Mutating a nanobody against a clostridial ribosomal-family protein

The starting design is a 120-residue nanobody that sits against its target mainly through the CDR2 loop, with support from CDR1 and CDR3. The target is a ribosomal protein eL8/eL30/eS12/Gadd45 domain-containing protein from Clostridia.

Target sequence: MVNNQKICGLIGLATKAGKIVAGTDACIQEIEKRNVKLLILAVDASDRTKNTFKEKCKEFNINIYEKLTINEISNSIGKSNKAVLGIKDIGFAKAMNKIINGGEMIG

Starting design: QLQLQESGPGLVKPSETLSLTCTVSGGSIENENYYWSWIRQPPGKGLEWIGHINYLDFTNYNPSLKNRVTISVDTSKNQFSLKLSSVTAADTAVYYCARTDRRNGAIDSRGQGTLVTVSS

The predicted pose of the binder on its target:
Amino acid sequence: MVNNQKICGLIGLATKAGKIVAGTDACIQEIEKRNVKLLILAVDASDRTKNTFKEKCKEFNINIYEKLTINEISNSIGKSNKAVLGIKDIGFAKAMNKIINGGEMIG
Amino acid sequence: QLQLQESGPGLVKPSETLSLTCTVSGGSIENENYYWSWIRQPPGKGLEWIGHINYLDFTNYNPSLKNRVTISVDTSKNQFSLKLSSVTAADTAVYYCARTDRRNGAIDSRGQGTLVTVSS
Repeated sequence: MVNNQKICGLIGLATKAGKIVAGTDACIQEIEKRNVKLLILAVDASDRTKNTFKEKCKEFNINIYEKLTINEISNSIGKSNKAVLGIKDIGFAKAMNKIINGGEMIG
Repeated sequence: QLQLQESGPGLVKPSETLSLTCTVSGGSIENENYYWSWIRQPPGKGLEWIGHINYLDFTNYNPSLKNRVTISVDTSKNQFSLKLSSVTAADTAVYYCARTDRRNGAIDSRGQGTLVTVSS
């Protein structure tokens, strides 16, 4: 399985659990409240959006997963046009980080 | 205050896995301001960063060691660990665990270090 499919699956579960925040302004607010444990940033987001979140996440020590498109992120949460998603739960963030750290499925 | 102590075997055979644990006391490993880092100093050489982990299991590794290193954290035991596989004599070093500042990577606190010798 590819890492993007696993991450999208976890995004779907986190969404059902009410443990996500989506969209630029909402994610910034939740980052500043220290509620975001991992940020999902669309590869096809604008340079302005990417720069904003890379600076903010560096300031708050939040890791970024930047491998999904706007469409992939949006579909995973049942929305449209979402370039940015915050994961608000330690458990989901840890599960996603294990996929990110592994990087590969060793066969 | 904060104390870090390395533990593990001081002698490891070539080709085997070096395994160390760092026990953190006087503070919580669940701290978003810090990374939990492994550093080593081969005899007569400078410090070499091995990698770090945060309390959410996110890791970064020295690219020269990346294929052989696993760092993990156990927040329930307030511990983090290092596994370095396929060791050779070049891996003989004093190994330190450290708490490092997330923003600049500076060592905030460091253990006393433990010598690990790779030898037949």

Residues are numbered sequentially along each chain, not by an antibody scheme. In the binder's CDR2, Leu56, Asp57, Phe58 and Thr59 lie across target Lys37, Asn63, Ile90, Lys94, Asn97 and Asn101. Binder Glu32 pairs with target Arg34, while binder Tyr35 and Arg102 meet target Asn61. All structures here are computer models, and all outcomes are predicted from them rather than measured.

Each mutant is built on, and compared with, the template, meaning the best binder design so far.

1. Problem: Leu56 rests against target Lys37 and Ile90, with a backbone hydrogen bond to Asn97. Does L56I strengthen predicted binding? Solution: No, predicted binding gets weaker, and the nanobody has no reliable placement on the target. Isoleucine branches closer to the backbone, which may not suit the loop as it sits here.

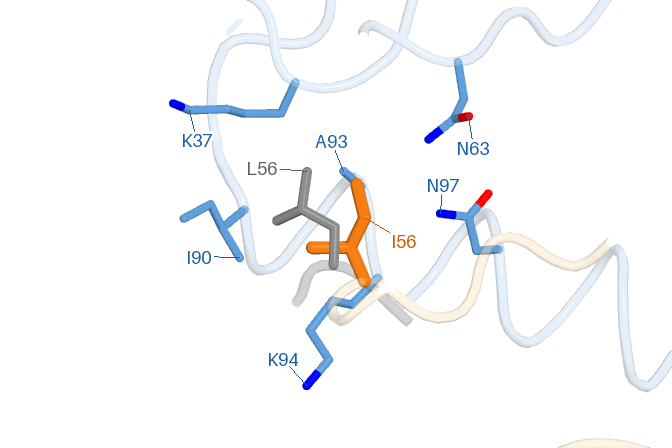
L56I, with the old side chain gray, the new one orange, and target residues including Lys37, Ile90 and Asn97 blue. Only one of the repeated predictions is pictured each time, with dashes for its possible hydrogen bonds; some don't hold up in repeat predictions, and the text doesn't count them.

2. Problem: Asn54 only grazes target Asn63. Would N54Y make the binder better? Solution: Probably not; it looks worse. No dependable complex emerges, perhaps because a bulky ring has no room where the small amide sits.

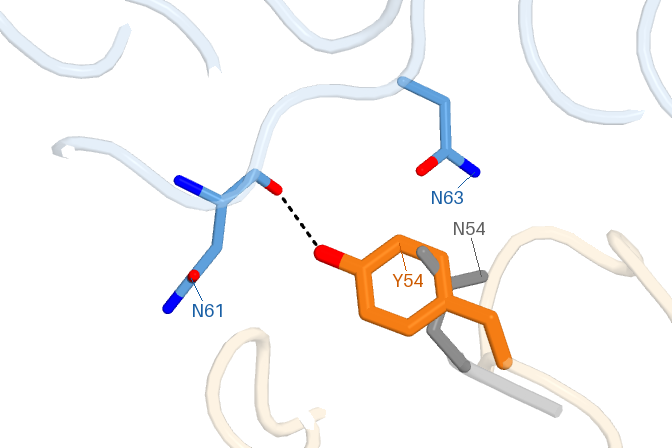
N54Y beside target Asn61 and Asn63.

3. Problem: E32Q, L56I and T59A change Glu32, salt-bridged to target Arg34; Leu56, against target Lys37 and Ile90; and Thr59, hydrogen-bonded to target Asn101. Is this mutant predicted to bind worse than the template? Solution: Yes, it is predicted to be worse, and its position is uncertain. L56I already loses alone, so the effects of the other two remain unknown.

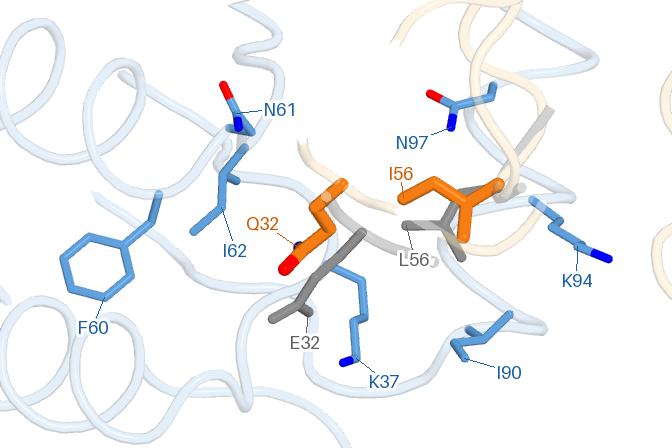
L56I and E32Q with target Lys37, Phe60, Asn61, Ile90 and Asn97.

4. Problem: Phe58 lies against target Asn63 and Asn97. Does the F58L mutant show enhanced modelled affinity over the template? Solution: No, modelled affinity is diminished, and no clear binding mode appears. The starting arrangement may depend on the broad face of the aromatic ring.

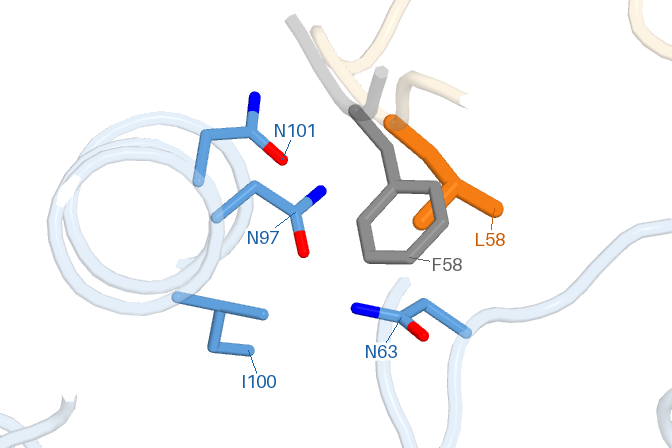
F58L near target Asn63, Asn97, Ile100 and Asn101.

5. Problem: L56I with F58L alters the side chains that cover target Lys37, Ile90, Asn63 and Asn97. Would dropping this mutant mean missing a better binder? Solution: No, drop it; predicted binding declines. The complex is again poorly defined, so neither mutation appears to compensate for the other.

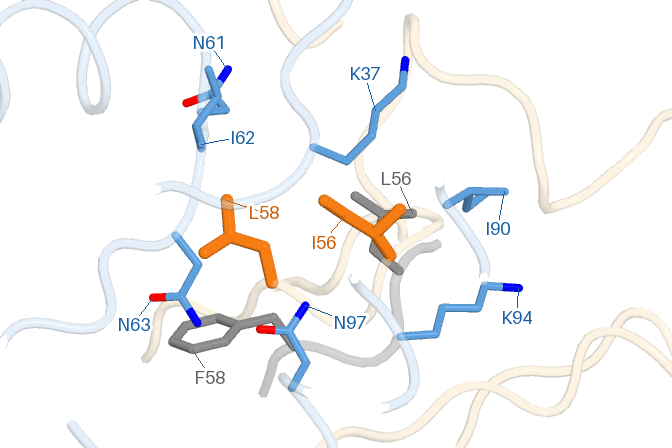
L56I and F58L among target Lys37, Asn63, Ile90 and Asn97.

6. Problem: Y55F, L56G and T59L replace Tyr55, which skims target Lys37, Ile90 and Lys94; Leu56, against target Lys37 and Ile90; and Thr59, bonded to target Asn101. Which way does predicted affinity shift? Solution: Downward; it likely drops, with no trustworthy placement. Lost hydroxyls or a looser loop could be responsible. The starting design remains the template.

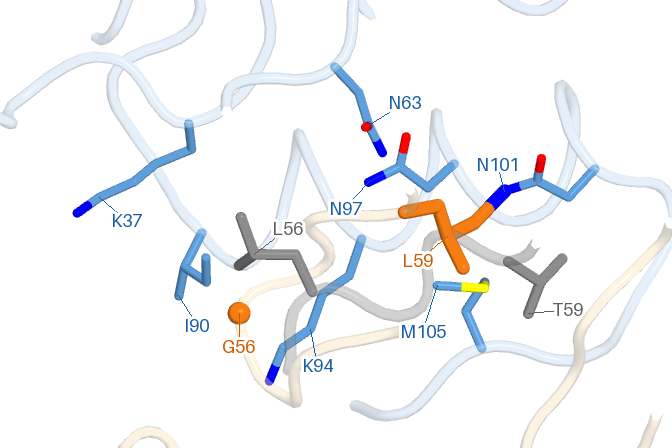
L56G and T59L with target Lys37, Ile90, Asn97 and Asn101.

7. Problem: E32Q neutralizes the partner of target Arg34, and F58L removes the ring lying on target Asn63 and Asn97. Does the pair strengthen predicted binding? Solution: Yes, predicted binding is far stronger, and this becomes the template. The nanobody shifts: Gln32 hydrogen-bonds to the target backbone at Phe60 and Asn61, while Leu58 makes only glancing contact. Binder Glu30 gains packing on target Ile90 and a salt bridge to Lys94, binder Tyr55 bonds to the backbone of target Lys37, and binder Leu56 leaves target Lys37 and Ile90. Both mutations appear in earlier losers, so the gain plausibly comes from their jointly favoring a new seating.

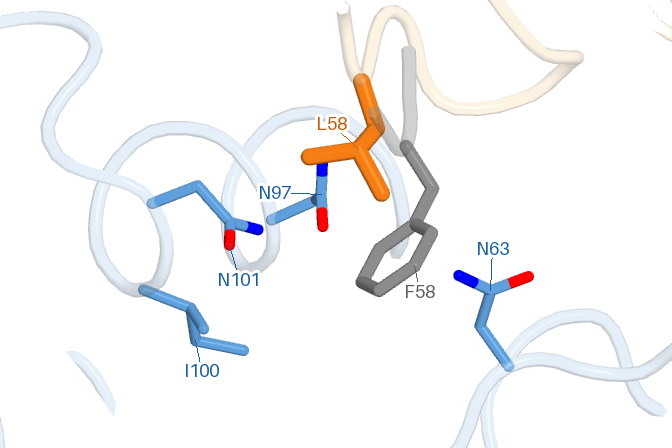
F58L beside target Asn63, Asn97, Ile100 and Asn101.

8. Problem: D57E lengthens Asp57, which leans on target Lys94, and R103V removes Arg103, which hydrogen-bonds to target Asn61 and the Glu59 backbone. Would they make the binder better? Solution: Probably not; it looks far worse and lacks a convincing fit. Valine cannot replace arginine's hydrogen bonds, a likely cause, although R103V is not tested alone.

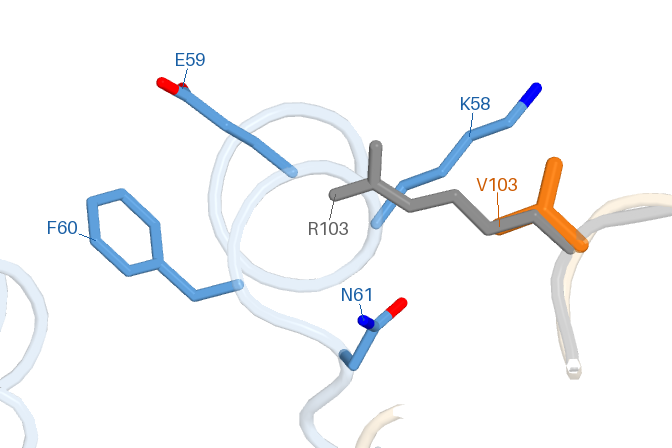
R103V laid onto the earlier design's pose, near target Lys58, Glu59, Phe60 and Asn61.

9. Problem: Gln32 bonds to the target backbone at Phe60 and Asn61. Is the Q32L mutant predicted to bind worse than the template? Solution: Yes, the prediction is far worse, with no settled orientation. Leucine is similar in size but has no polar group, suggesting that the amide's hydrogen bonds help hold the new seating.

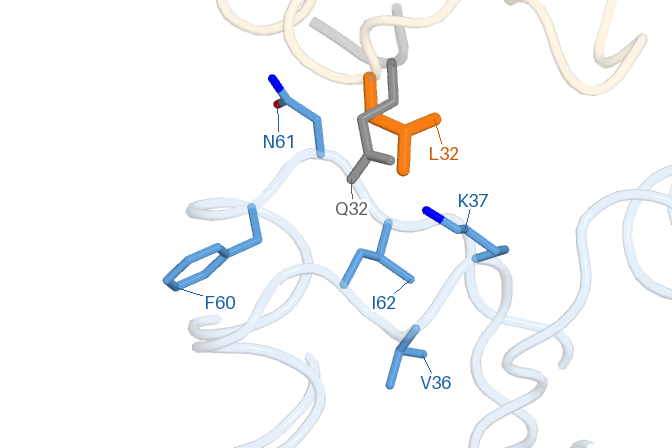
Q32L near target Lys37, Phe60 and Asn61.

10. Problem: L56F and D57G replace Leu56, now against target Asn63, Ala93 and Asn97, and Asp57, against target Lys94. Does this mutant show enhanced computed affinity? Solution: No, computed affinity is greatly diminished, and the new contacts cannot be assigned. The ring may be too large, or glycine may sacrifice packing and loop rigidity.

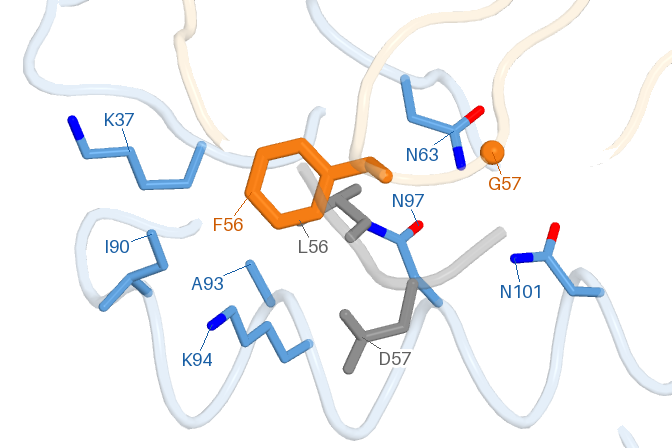
L56F and D57G among target Asn63, Ala93, Lys94 and Asn97.

11. Problem: L56I returns, with Leu56 resting on target Asn63, Ala93 and Asn97. Would dropping this mutant mean missing a better binder? Solution: Yes, keep it; it is predicted to bind better and becomes the template. Ile56 retains those contacts and the backbone bond to target Asn97, and also reaches Lys94. Binder Asn54 gains a hydrogen bond to target Asn63, and binder Tyr55 settles against target Lys37. The same mutation loses in mutant 1, so isoleucine's shape seems to suit the shifted seating specifically.

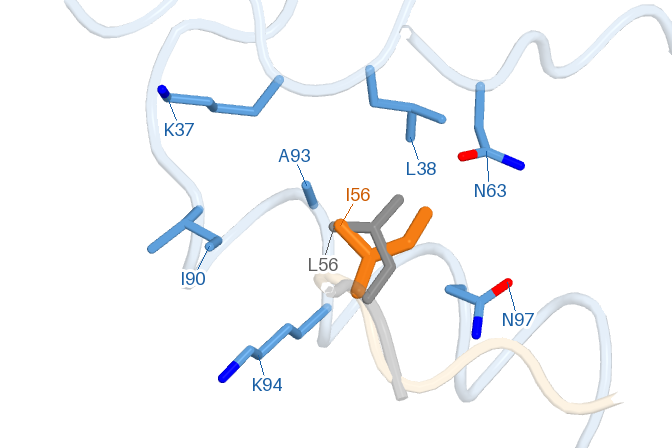
L56I among target Asn63, Ala93, Lys94 and Asn97.

12. Problem: Tyr55 lies along target Lys37 and hydrogen-bonds to the target backbone at Lys37 and Asn63. Which way does Y55A shift predicted affinity? Solution: Downward; it likely drops sharply, leaving no credible placement. Alanine has neither the ring nor the hydroxyl, which together probably anchor this loop.

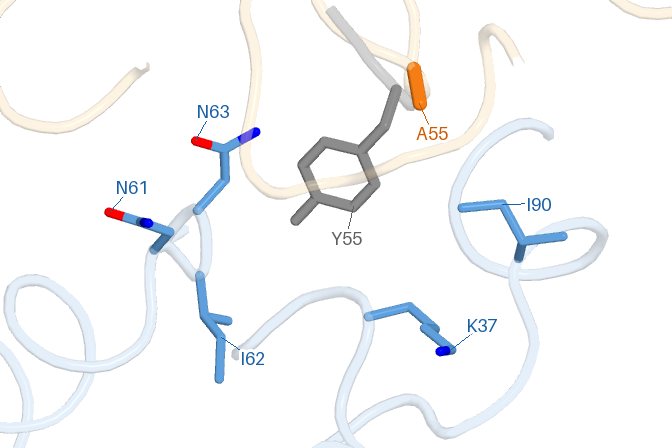
Y55A beside target Lys37, Asn63 and Ile90.

13. Problem: N33Q lengthens Asn33, hydrogen-bonded to target Asn61, and I56L reverts Ile56, which touches target Asn63, Ala93, Lys94 and Asn97. Do they strengthen predicted binding? Solution: No, predicted binding gets weaker. Gln33 merely brushes target Asn61, Leu56 loses contact with target Lys94, and binder framework residue Thr75 loses its hydrogen bond to that lysine. Undoing mutant 11 probably contributes, and the lost bond at position 33 may too.

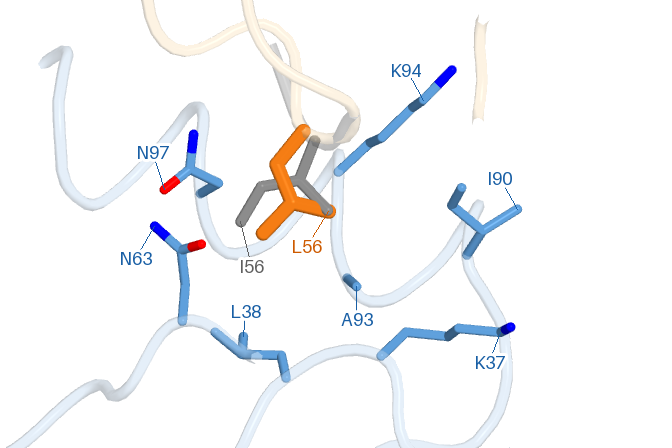
I56L with target Asn63, Ala93, Lys94 and Asn97.

14. Problem: Asn33 hydrogen-bonds to target Asn61. Would N33D make the binder better? Solution: Probably, yes, and it becomes the template. Asp33 keeps that bond and adds a salt bridge to target Arg34. Aspartate has nearly the shape of asparagine, so it likely adds a complementary charge without disturbing the fit.

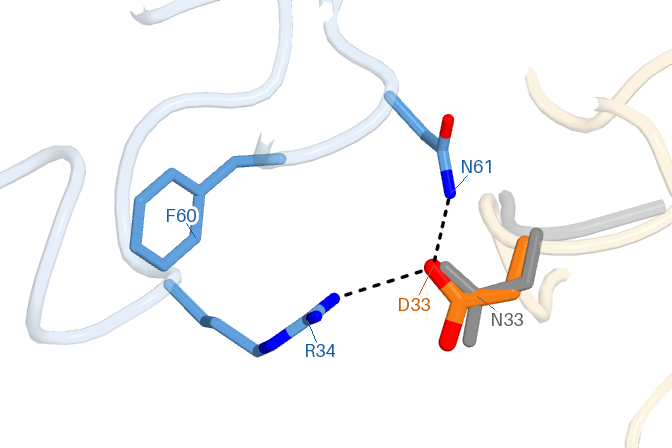
N33D near target Arg34, Phe60 and Asn61.

15. Problem: D57E, N104S and A106K change Asp57, against target Lys94, and two CDR3 residues with no lasting target contact. Is this mutant predicted to bind worse than the template? Solution: No, it is predicted to be better, and all three mutations carry forward. Glu57 keeps the packing and adds a salt bridge to target Lys94, while Ser104 and Lys106 still find no regular partner. Glutamate's longer reach is a plausible explanation, but no mutant isolates it. Its presence here also points toward R103V as the trouble in mutant 8.

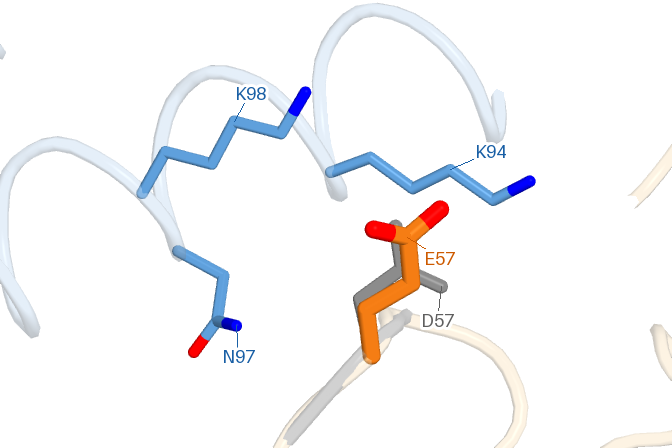
D57E beside target Lys94, Asn97 and Lys98.

16. Problem: Glu30 rests on target Ile90 and forms a salt bridge with target Lys94. Does the E30L mutant show enhanced predicted affinity? Solution: No, predicted affinity is diminished, so the template stays. Leu30 still touches Ile90 but cannot pair with the lysine. Binder Tyr55 gains contact with target Ile90 and loses its bond to the Asn63 backbone. The extra nonpolar contact apparently does not repay the polar losses.

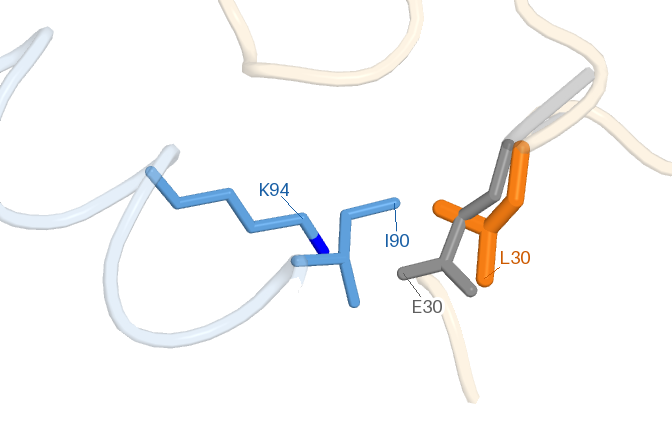
E30L near target Ile90 and Lys94.

The best design overall is mutant 15, carrying E32Q, N33D, L56I, D57E, F58L, N104S and A106K. It is predicted to bind far better than the start, with a confidently modelled interface.

Final design: QLQLQESGPGLVKPSETLSLTCTVSGGSIENQDYYWSWIRQPPGKGLEWIGHINYIELTNYNPSLKNRVTISVDTSKNQFSLKLSSVTAADTAVYYCARTDRRSGKIDSRGQGTLVTVSS

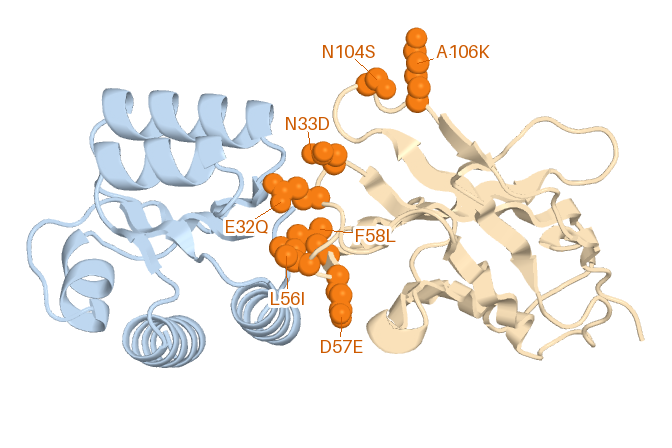
The whole final complex, with the target pale blue, the binder pale orange, and side chains that differ from the start as orange spheres.

What does this target want from a binder? The predictions favor acidic side chains facing its basic ones: binder Asp33 opposite target Arg34, and binder Glu30, probably helped by Glu57, opposite target Lys94. They also favor hydrogen bonds to its exposed backbone, from binder Gln32 to target Phe60, binder Tyr55 to target Lys37 and Asn63, and binder Arg102 and Arg103 to target Asn61 and Glu59, respectively. Binder Asn54 adds a small amide facing target Asn63.

For packing, the predictions favor isoleucine at binder position 56, against target Asn63, Ala93, Lys94 and Asn97, but only once Gln32 and Leu58 are in place. A mutation that loses in one seating can therefore deserve another try after the binder shifts.

They disfavor leucine at binder positions 30 and 32, alanine at 55 and, at least in the starting arrangement, a bulky ring at 54. Valine at 103, glutamine at 33, phenylalanine at 56 and glycine at 56 or 57 also look best avoided, though each is tested only alongside other mutations.